Mutations in an antibody Fv modelled against a bacteriophage head-tail adaptor

The target was a bacteriophage head-tail adaptor from Clostridium, or possibly one domain of it. The site comprised a pair of strands joined by a short loop, neighbouring acidic residues, and the C-terminal tail.

Target sequence: MFSYFYNKEVYTITKTKVKNDLGQLVESYSKDKSFKADIQSLTEKSMTRTWGRNLEATLEMYTDIALKVDDIVLYNNETYVIEARVNWDSYSIYALKECDINVTK

Starting Fv: VH: EVKLQESGGGLVQPGGSLKLSCATSGFTVSDYWMYWVRQTPEKRLEWVAYIKQGSDTTYYPDTVKGRFTISRDNAKNTLYLQMSRLKSEDTAMYYCARADSPSELLYWGQGTTVTVSS VL: DIVLTQSPSSLSASLGDTITITCHASQNVYNFLSWYQQKPGNIPKLLIYKASNLLTGVPSRFSGSGSGTGFTLTISSLQPEDIATYYCQQLLRRPHTFGGGTKLEIK

Modelled complex:
């Protein structure tokens, strides 16, 4: 598959431990690696044809990057949780559900 | 030492406007997600607005969307809540709060009371 | 909207008791649930973040558990200073919501 269709920048999110103002190590979320993907609105037809069920997700992401359900990505300054995944031979489709996770630099 | 202090509350008639301020010190206000949360006379806590770090991205619940505007002045290290077309159900104690990663309100101000009554 | 339902709405217990307060979320919030304590006349104070992590300075008699839709705050060896209203909160999905609160009194 030509990556020509993958023109949206997406970041993976990783967990780290950082000290807060109280000196306590707390779990923090930060950008990890960027990758290119195709991002489309998740439609009612998509739910029927691609997913076979209703989802809370609002976006579909097409990429050859391997990700897991419940992974977090950042796109267009919004965080999304991967709700579902469909694998094809050379790429995967991910259902993205919007969430509010405070990501640091 | 992190401090937040709200001001600008008061008594206002329905349909009126108020602008709340939250003076902050001990941190750079633009580095954090900043929130307004209110507590009703019935002691229910309600999210009112937040503004993301380093951007003008803001979000509101439907109950206040279009009437309230969160903003900040980084030079003054101050968060604001502009409230318009106030209703009796907006009567509450208004807190500003700093959100820490990943999603917790660690520091709260002392609150400022808004009373909407004719 | 994610509705958080706390139970019980009020509770009366004796010093030294162990009590539990539950918070049920109408949708999966994973472990993104926080617990707050508000003593009479005071502002809310964070106790537990990410369902089970105690903030520094919170007594170890407080504990949190749960994930998904069911969460529990447990207070053991109740002390007089534990008189407060306790709130759960999710910040994962807009609109961000709080539970209705649980008022704890010591008899």
């Amino acid at each position: 598959m030509f990556s020509y269709f993958y023109n949206k920048e997406v970041y993976t999110i990783t967990k780290t431990k950082v000290k807060n103002d109280l000196g306590q190590l707390v779990e923090s979320y930060s950008k990890d690696k960027s990758f290119k993907a195709d991002i489309q609105s998740l439609t009612e037809k998509s739910m029927t044809r691609t997913w076979g069920r209703n989802l809370e997700a609002t976006l579909e992401m097409y990429t050859d990057i391997a990700l897991k359900v419940d992974d977090i990505v950042l796109y267009n300054n919004e965080t999304y949780v991967i709700e579902a995944r469909v694998n094809w031979d050379s790429y995967s489709i991910y259902a993205l559900k919007e969430c509010d996770i405070n990501v640091t630099k | 030492e992190v401090k937040l202090q709200e001001s600008g509350g008061g008594l206002v008639q329905p349909g009126g406007s108020l602008k709340l301020s939250c003076a902050t010190s001990g941190f750079t206000v633009s580095d954090y997600w900043m929130y307004w949360v209110r507590q009703t006379p019935e002691k229910r806590l309600e999210w009112v607005a937040y503004i993301k770090q380093g951007s003008d991205t803001t979000y509101y619940p439907d109950t206040v969307k279009g009437r309230f505007t969160i903003s900040r002045d980084n030079a003054k290290n101050t968060l604001y809540l502009q409230m318009s077309r106030l209703k009796s159900e907006d009567t509450a104690m208004y807190y500003c709060a700093r959100a820490d990663s990943p999603s917790e309100l660690l520091y709260w101000g002392q609150g400022t009371t808004v009373t909407v009554s004719s | 909207d994610i509705v958080l339902t706390q139970s019980p709405s009020s509770l009366s217990a004796s010093l030294g008791d162990t009590i539990t307060i539950t918070c049920h979320a109408s949708q999966n919030v994973y472990n993104f649930l926080s617990w707050y304590q508000q003593k009479p006349g005071n502002i809310p104070k964070l106790l537990i973040y990410k369902a089970s992590n105690l903030l520094t300075g919170v007594p170890s008699r407080f504990s949190g558990s749960g994930s998904g839709t069911g969460f529990t705050l447990t207070i053991s060896s109740l002390q007089p200073e534990d008189i407060a209203t306790y709130y759960c909160q999710q910040l994962l999905r807009r609109p961000h919501t709080f539970g209705g609160g649980t008022k704890l009194e010591i008899k």

All structures and outcomes below were computed, and although plausible, remain untested by experiment. Numbering is sequential along each chain, and Fv residues are marked heavy or light. Each mutant was compared with the parent, meaning the best design up to that point.

1. Heavy Y107→S, light L91→I and light R93→K were together predicted to leave binding about unchanged. In CDR-L3, light R93 had formed a salt bridge with target E56 and a hydrogen bond to the target E98 backbone, but lay against the like-charged target K97. Lysine gave up all of these, while the other mutated positions stayed peripheral. The parent was retained.

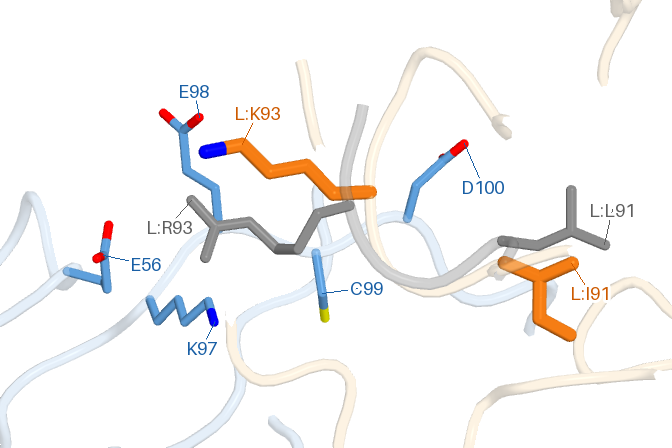
Light R93→K and L91→I near target E56, K97, E98 and D100, with old side chains gray, new ones orange and target residues blue. The close-ups each come from a single predicted structure, whose polar contacts are dashed; the discussion ignores those that don't recur across predictions.

2. Pairing heavy Y107→S with light Y30→M was predicted to be harmless, though no better. Light Y30, in CDR-L1, had rested against target D70 and V81 and hydrogen-bonded to D70; methionine kept only the packing against D70. Heavy R98 lost its salt bridge to target D21, but new contacts around target N20 and D21 may have compensated. Neither mutation was kept.

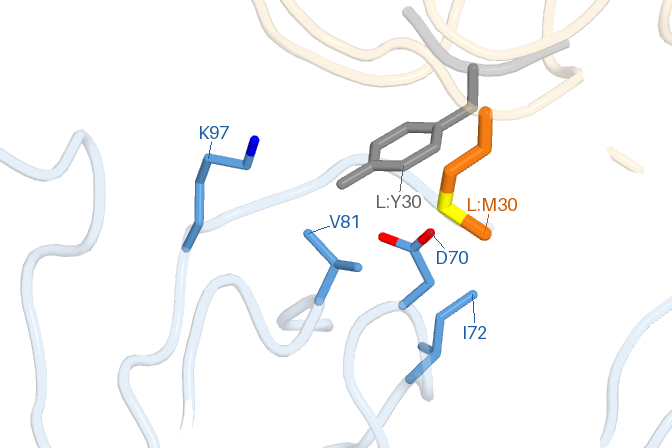
Light Y30→M beside target D70, I72 and V81.

3. The mutant combining light Y30→M, L91→I and R93→K was predicted to bind worse. Light M30 lay against target D70 and V81 without the tyrosine's hydrogen bond, light K93 lacked the arginine's bonds to target E56 and E98, and light I91 only grazed the tail. Removing polar contacts from both loops at once may have been costly, and the parent stood.

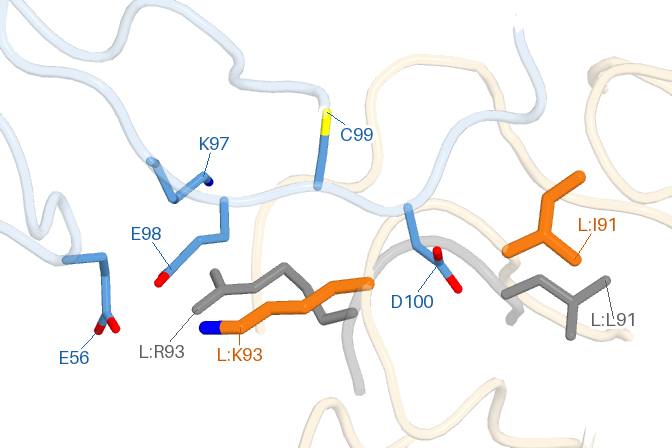
Light R93→K and L91→I facing target E56 and K97 to D100.

4. With heavy E104→L, heavy Y107→S and light Y30→M, the modelled interface improved. Heavy E104, in CDR-H3, had made no lasting contact, whereas leucine settled against V26 on a target strand. Heavy S107 remained marginal, and light M30 covered target D70 and V81. Since this mutant differed from mutant 2 only at heavy 104, the gain pointed to the leucine, probably because it suited an exposed valine better than a carboxylate did. All three mutations passed into the new parent.

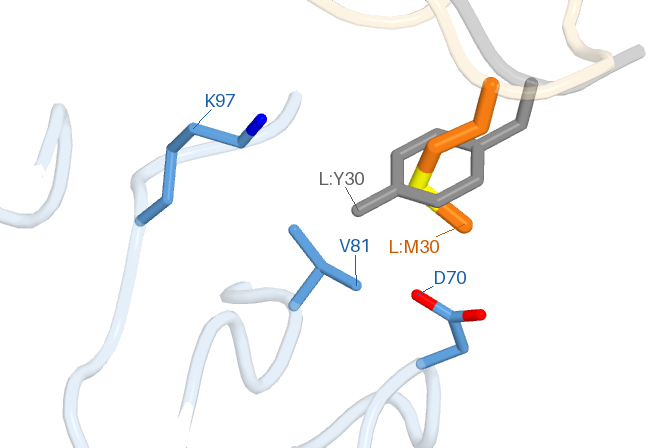
Light Y30→M with target D70, V81 and K97.

5. Heavy Y32→M, light M30→Y and light R93→M were expected to reduce affinity greatly. The model could not place this Fv reliably, so its contacts were unknown. In the parent, heavy Y32 only skimmed target D21, light M30 met target D70 and V81, and light R93 engaged target K97 and E98. Losing a positive charge beside the acidic tail may have mattered, but no mutation was tested separately, and all were discarded.

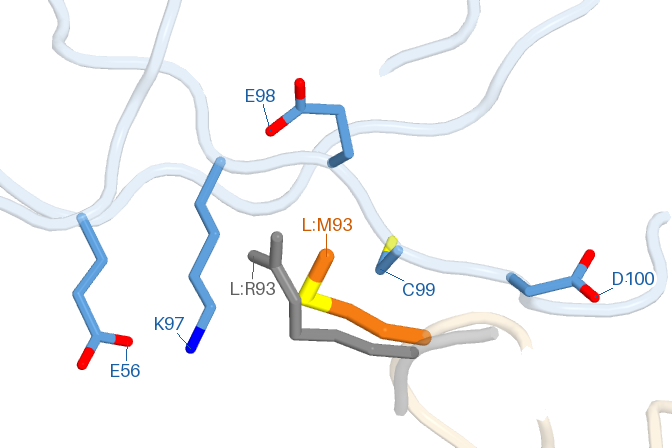
Light R93→M near target E56, K97 and E98.

6. Heavy S103→T with light T56→F was predicted to impair binding. Heavy S103 had hydrogen-bonded to the target D100 backbone and, through its own backbone, to target N102; threonine held neither contact. Light F56, in CDR-L2, preserved the backbone bond to target Q24 but added nothing. The branched threonine may have fitted poorly against the tail, although the phenylalanine could also have contributed. The parent was unchanged.

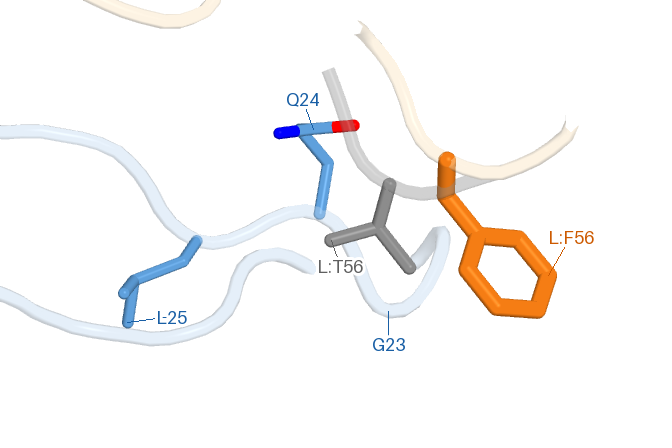
Light T56→F beside target G23, Q24 and L25.

7. On introducing light F32→L, Y49→K and L92→F, the modelled interface deteriorated severely. No dependable binding arrangement emerged, and the mutant was dropped. Light F32 had lain against target Y29 and I101, framework light Y49 had covered target V26 and bonded to the nearby backbone, and light L92 had met target C99 and D100. Reshaping these hydrophobic contacts together, with a charge introduced beside the valine, probably spoiled the fit.

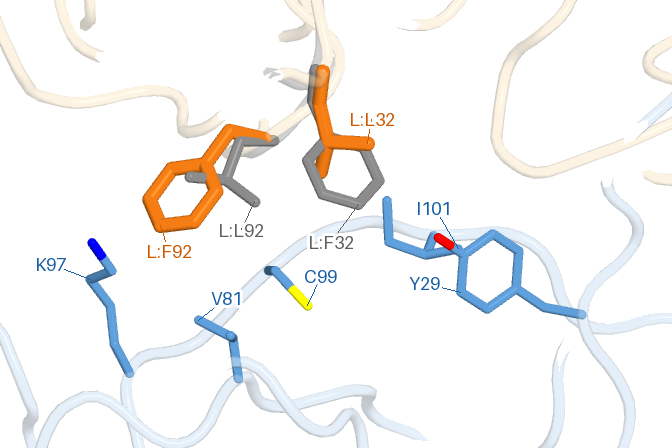
Light L92→F and F32→L near target Y29, C99 and I101, with the mutant laid onto the parent's pose.

8. Heavy G54→R and light F32→Y were predicted to have little effect on binding. Neither residue at heavy 54, in CDR-H2, engaged the target steadily. Light Y32 preserved the ring's packing against target Y29 and I101 and added a hydrogen bond to Y29. The hydroxyl thus seemed tolerated without evident benefit, and the parent was kept.

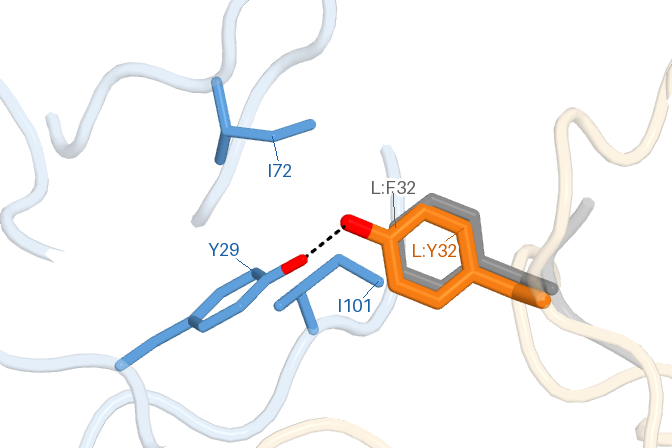
Light F32→Y among target Y29, I72 and I101.

9. Heavy F27→Y together with heavy Y50→G was predicted to be very harmful. The resulting complex was too uncertain to interpret. Heavy F27 had been at the fringe near target D21, but heavy Y50, in CDR-H2, had both pressed against and hydrogen-bonded to target D100. Glycine can do neither with a side chain, making it the likelier, though unproven, cause. Both mutations were rejected.

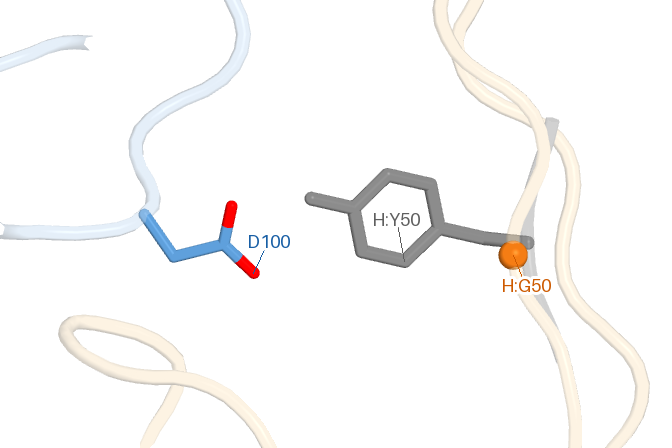
Heavy Y50→G opposite target D100, with the mutant superposed on the parent's pose.

10. Light R93→K alone was expected to enhance affinity. The arginine, which in this parent no longer bridged to target E56, had lain against target K97 and bonded to the target E98 backbone. Lysine merely brushed target D100. Withdrawal from a like charge may have helped, but the contacts did not clearly explain the gain, and mutants 1 and 3 had carried this mutation without overall benefit. This mutant became the parent.

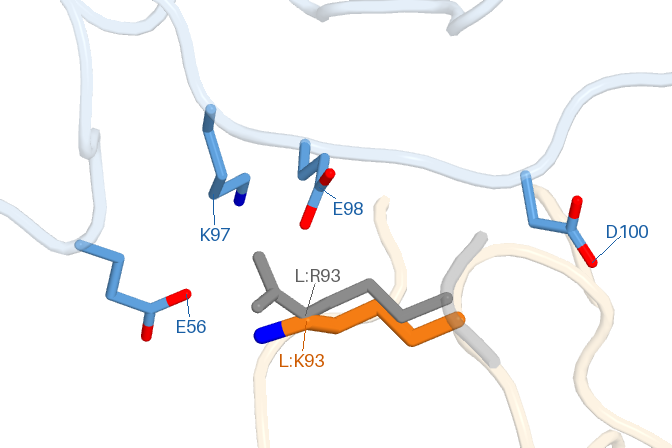
Light R93→K with target E56, K97, E98 and D100.

11. The CDR-H3 pair heavy R98→Y and D100→F was predicted to bind far worse. Its position on the target could not be established, and it was set aside. Heavy R98 had formed a salt bridge with target D21 and leaned on target L22, while heavy D100 had hydrogen-bonded to target N20 despite the like charge of D21. Bulky rings probably could not replace these polar interactions.

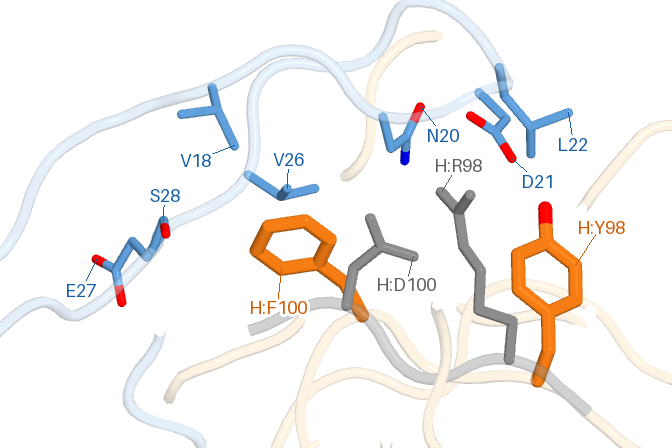
Heavy D100→F and R98→Y near target N20, D21 and L22.

12. Heavy P102→L, light Y49→W and light L92→I were predicted to impair binding greatly. Each still touched the target: heavy L102 at E27 and Y29, light W49 at V26 and E27, and light I92 at C99 to I101. However, hydrogen bonds disappeared between heavy 102 and target N102, light 49 and target E27, heavy D100 and target N20, and heavy S101 and target Y29. Proline may have held CDR-H3 in shape, with extra packing a poor substitute. The parent remained.

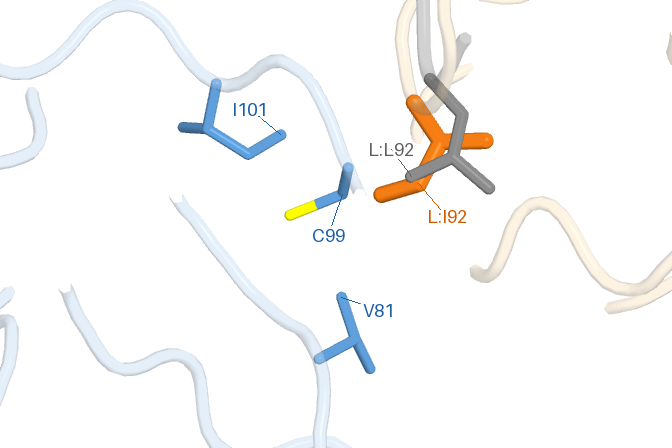
Light L92→I against target V81, C99 and I101.

13. With heavy S101→A, heavy L106→I and light R94→M, the modelled interface deteriorated sharply. No trustworthy placement was found, and nothing was carried forward. Heavy S101 had bonded to the backbone of target Y29 and N102, heavy L106 had contacted target L22, and light R94 had formed salt bridges with target E78 and D100. Removing the hydroxyl and the charge offered plausible, but inseparable, explanations.

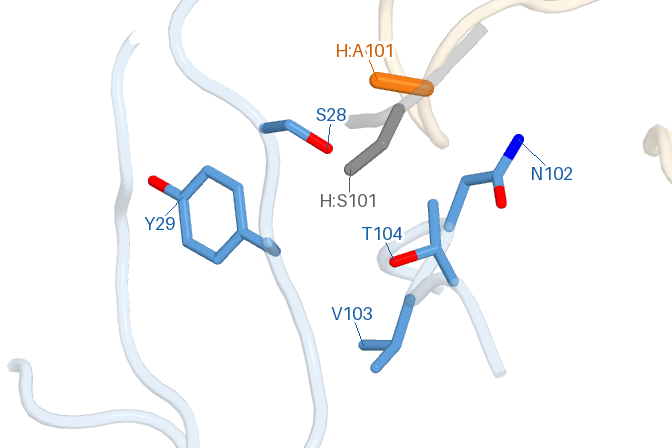
Heavy S101→A near target S28, Y29 and N102, with the mutant overlaid on the parent's pose.

14. Heavy Y59→H with light L91→I was predicted to be helpful. Histidine, in CDR-H2, gave up the tyrosine's hydrogen bond to target E78, and light I91 touched target D100 and I101 as faintly as leucine had. The contacts did not account for the gain, and neither mutation could be credited alone. Both entered the parent.

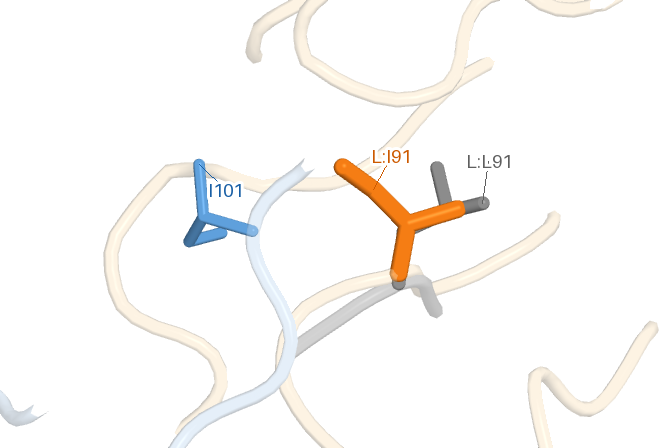
Light L91→I next to target I101.

15. Heavy L104→A was expected to reduce affinity substantially. Alanine no longer reached target V26, and other contacts lapsed, including the backbone bond between heavy P102 and target N102. Consistent with mutant 4, the leucine appeared to anchor CDR-H3 as well as cover the valine, and it was retained.

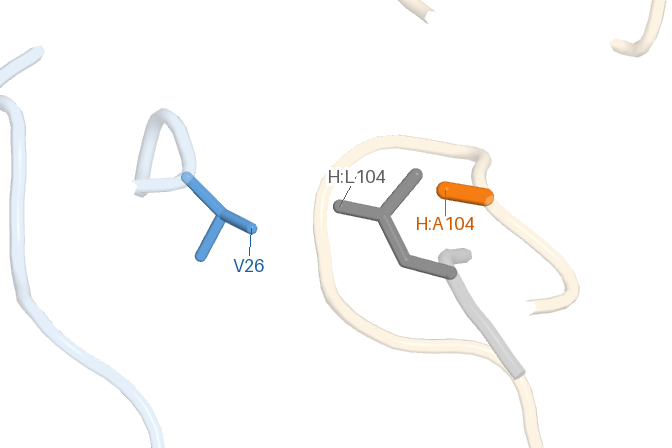
Heavy L104→A opposite target V26.

The best design was mutant 14, carrying heavy Y59→H, E104→L and Y107→S and light Y30→M, L91→I and R93→K. It was predicted to bind far better than the starting Fv, with a confidently modelled interface.

Final Fv: VH: EVKLQESGGGLVQPGGSLKLSCATSGFTVSDYWMYWVRQTPEKRLEWVAYIKQGSDTTHYPDTVKGRFTISRDNAKNTLYLQMSRLKSEDTAMYYCARADSPSLLLSWGQGTTVTVSS VL: DIVLTQSPSSLSASLGDTITITCHASQNVMNFLSWYQQKPGNIPKLLIYKASNLLTGVPSRFSGSGSGTGFTLTISSLQPEDIATYYCQQILKRPHTFGGGTKLEIK

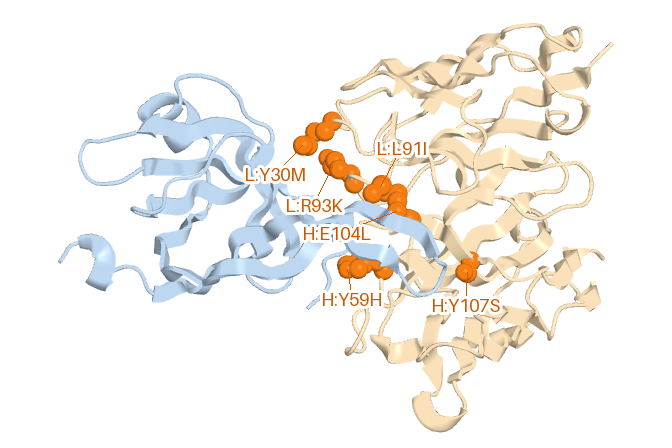
The final complex, with the target pale blue, the Fv pale orange and side chains differing from the start as orange spheres.

Overall, the predictions favored hydrophobic cover for target V26, most clearly from leucine at heavy 104, alongside light Y49, and an aromatic ring at light 32 against target Y29 and I101. The target's acidic residues were met by positive charges and hydrogen-bond donors: heavy R98 for D21, light K50 for E27, light R94 for E78 and D100, and heavy Y50 and light H96 for D100. The target's tail was also held by heavy W33, S101 and P102 and light L92, partly through backbone hydrogen bonds. Lysine was preferred to arginine at light 93 once heavy L104 was present. The models argued against alanine or glutamate at heavy 104 and, on the weaker evidence of combined mutations, against stripping polar partners from the acidic residues or reshaping heavy 101 to 103.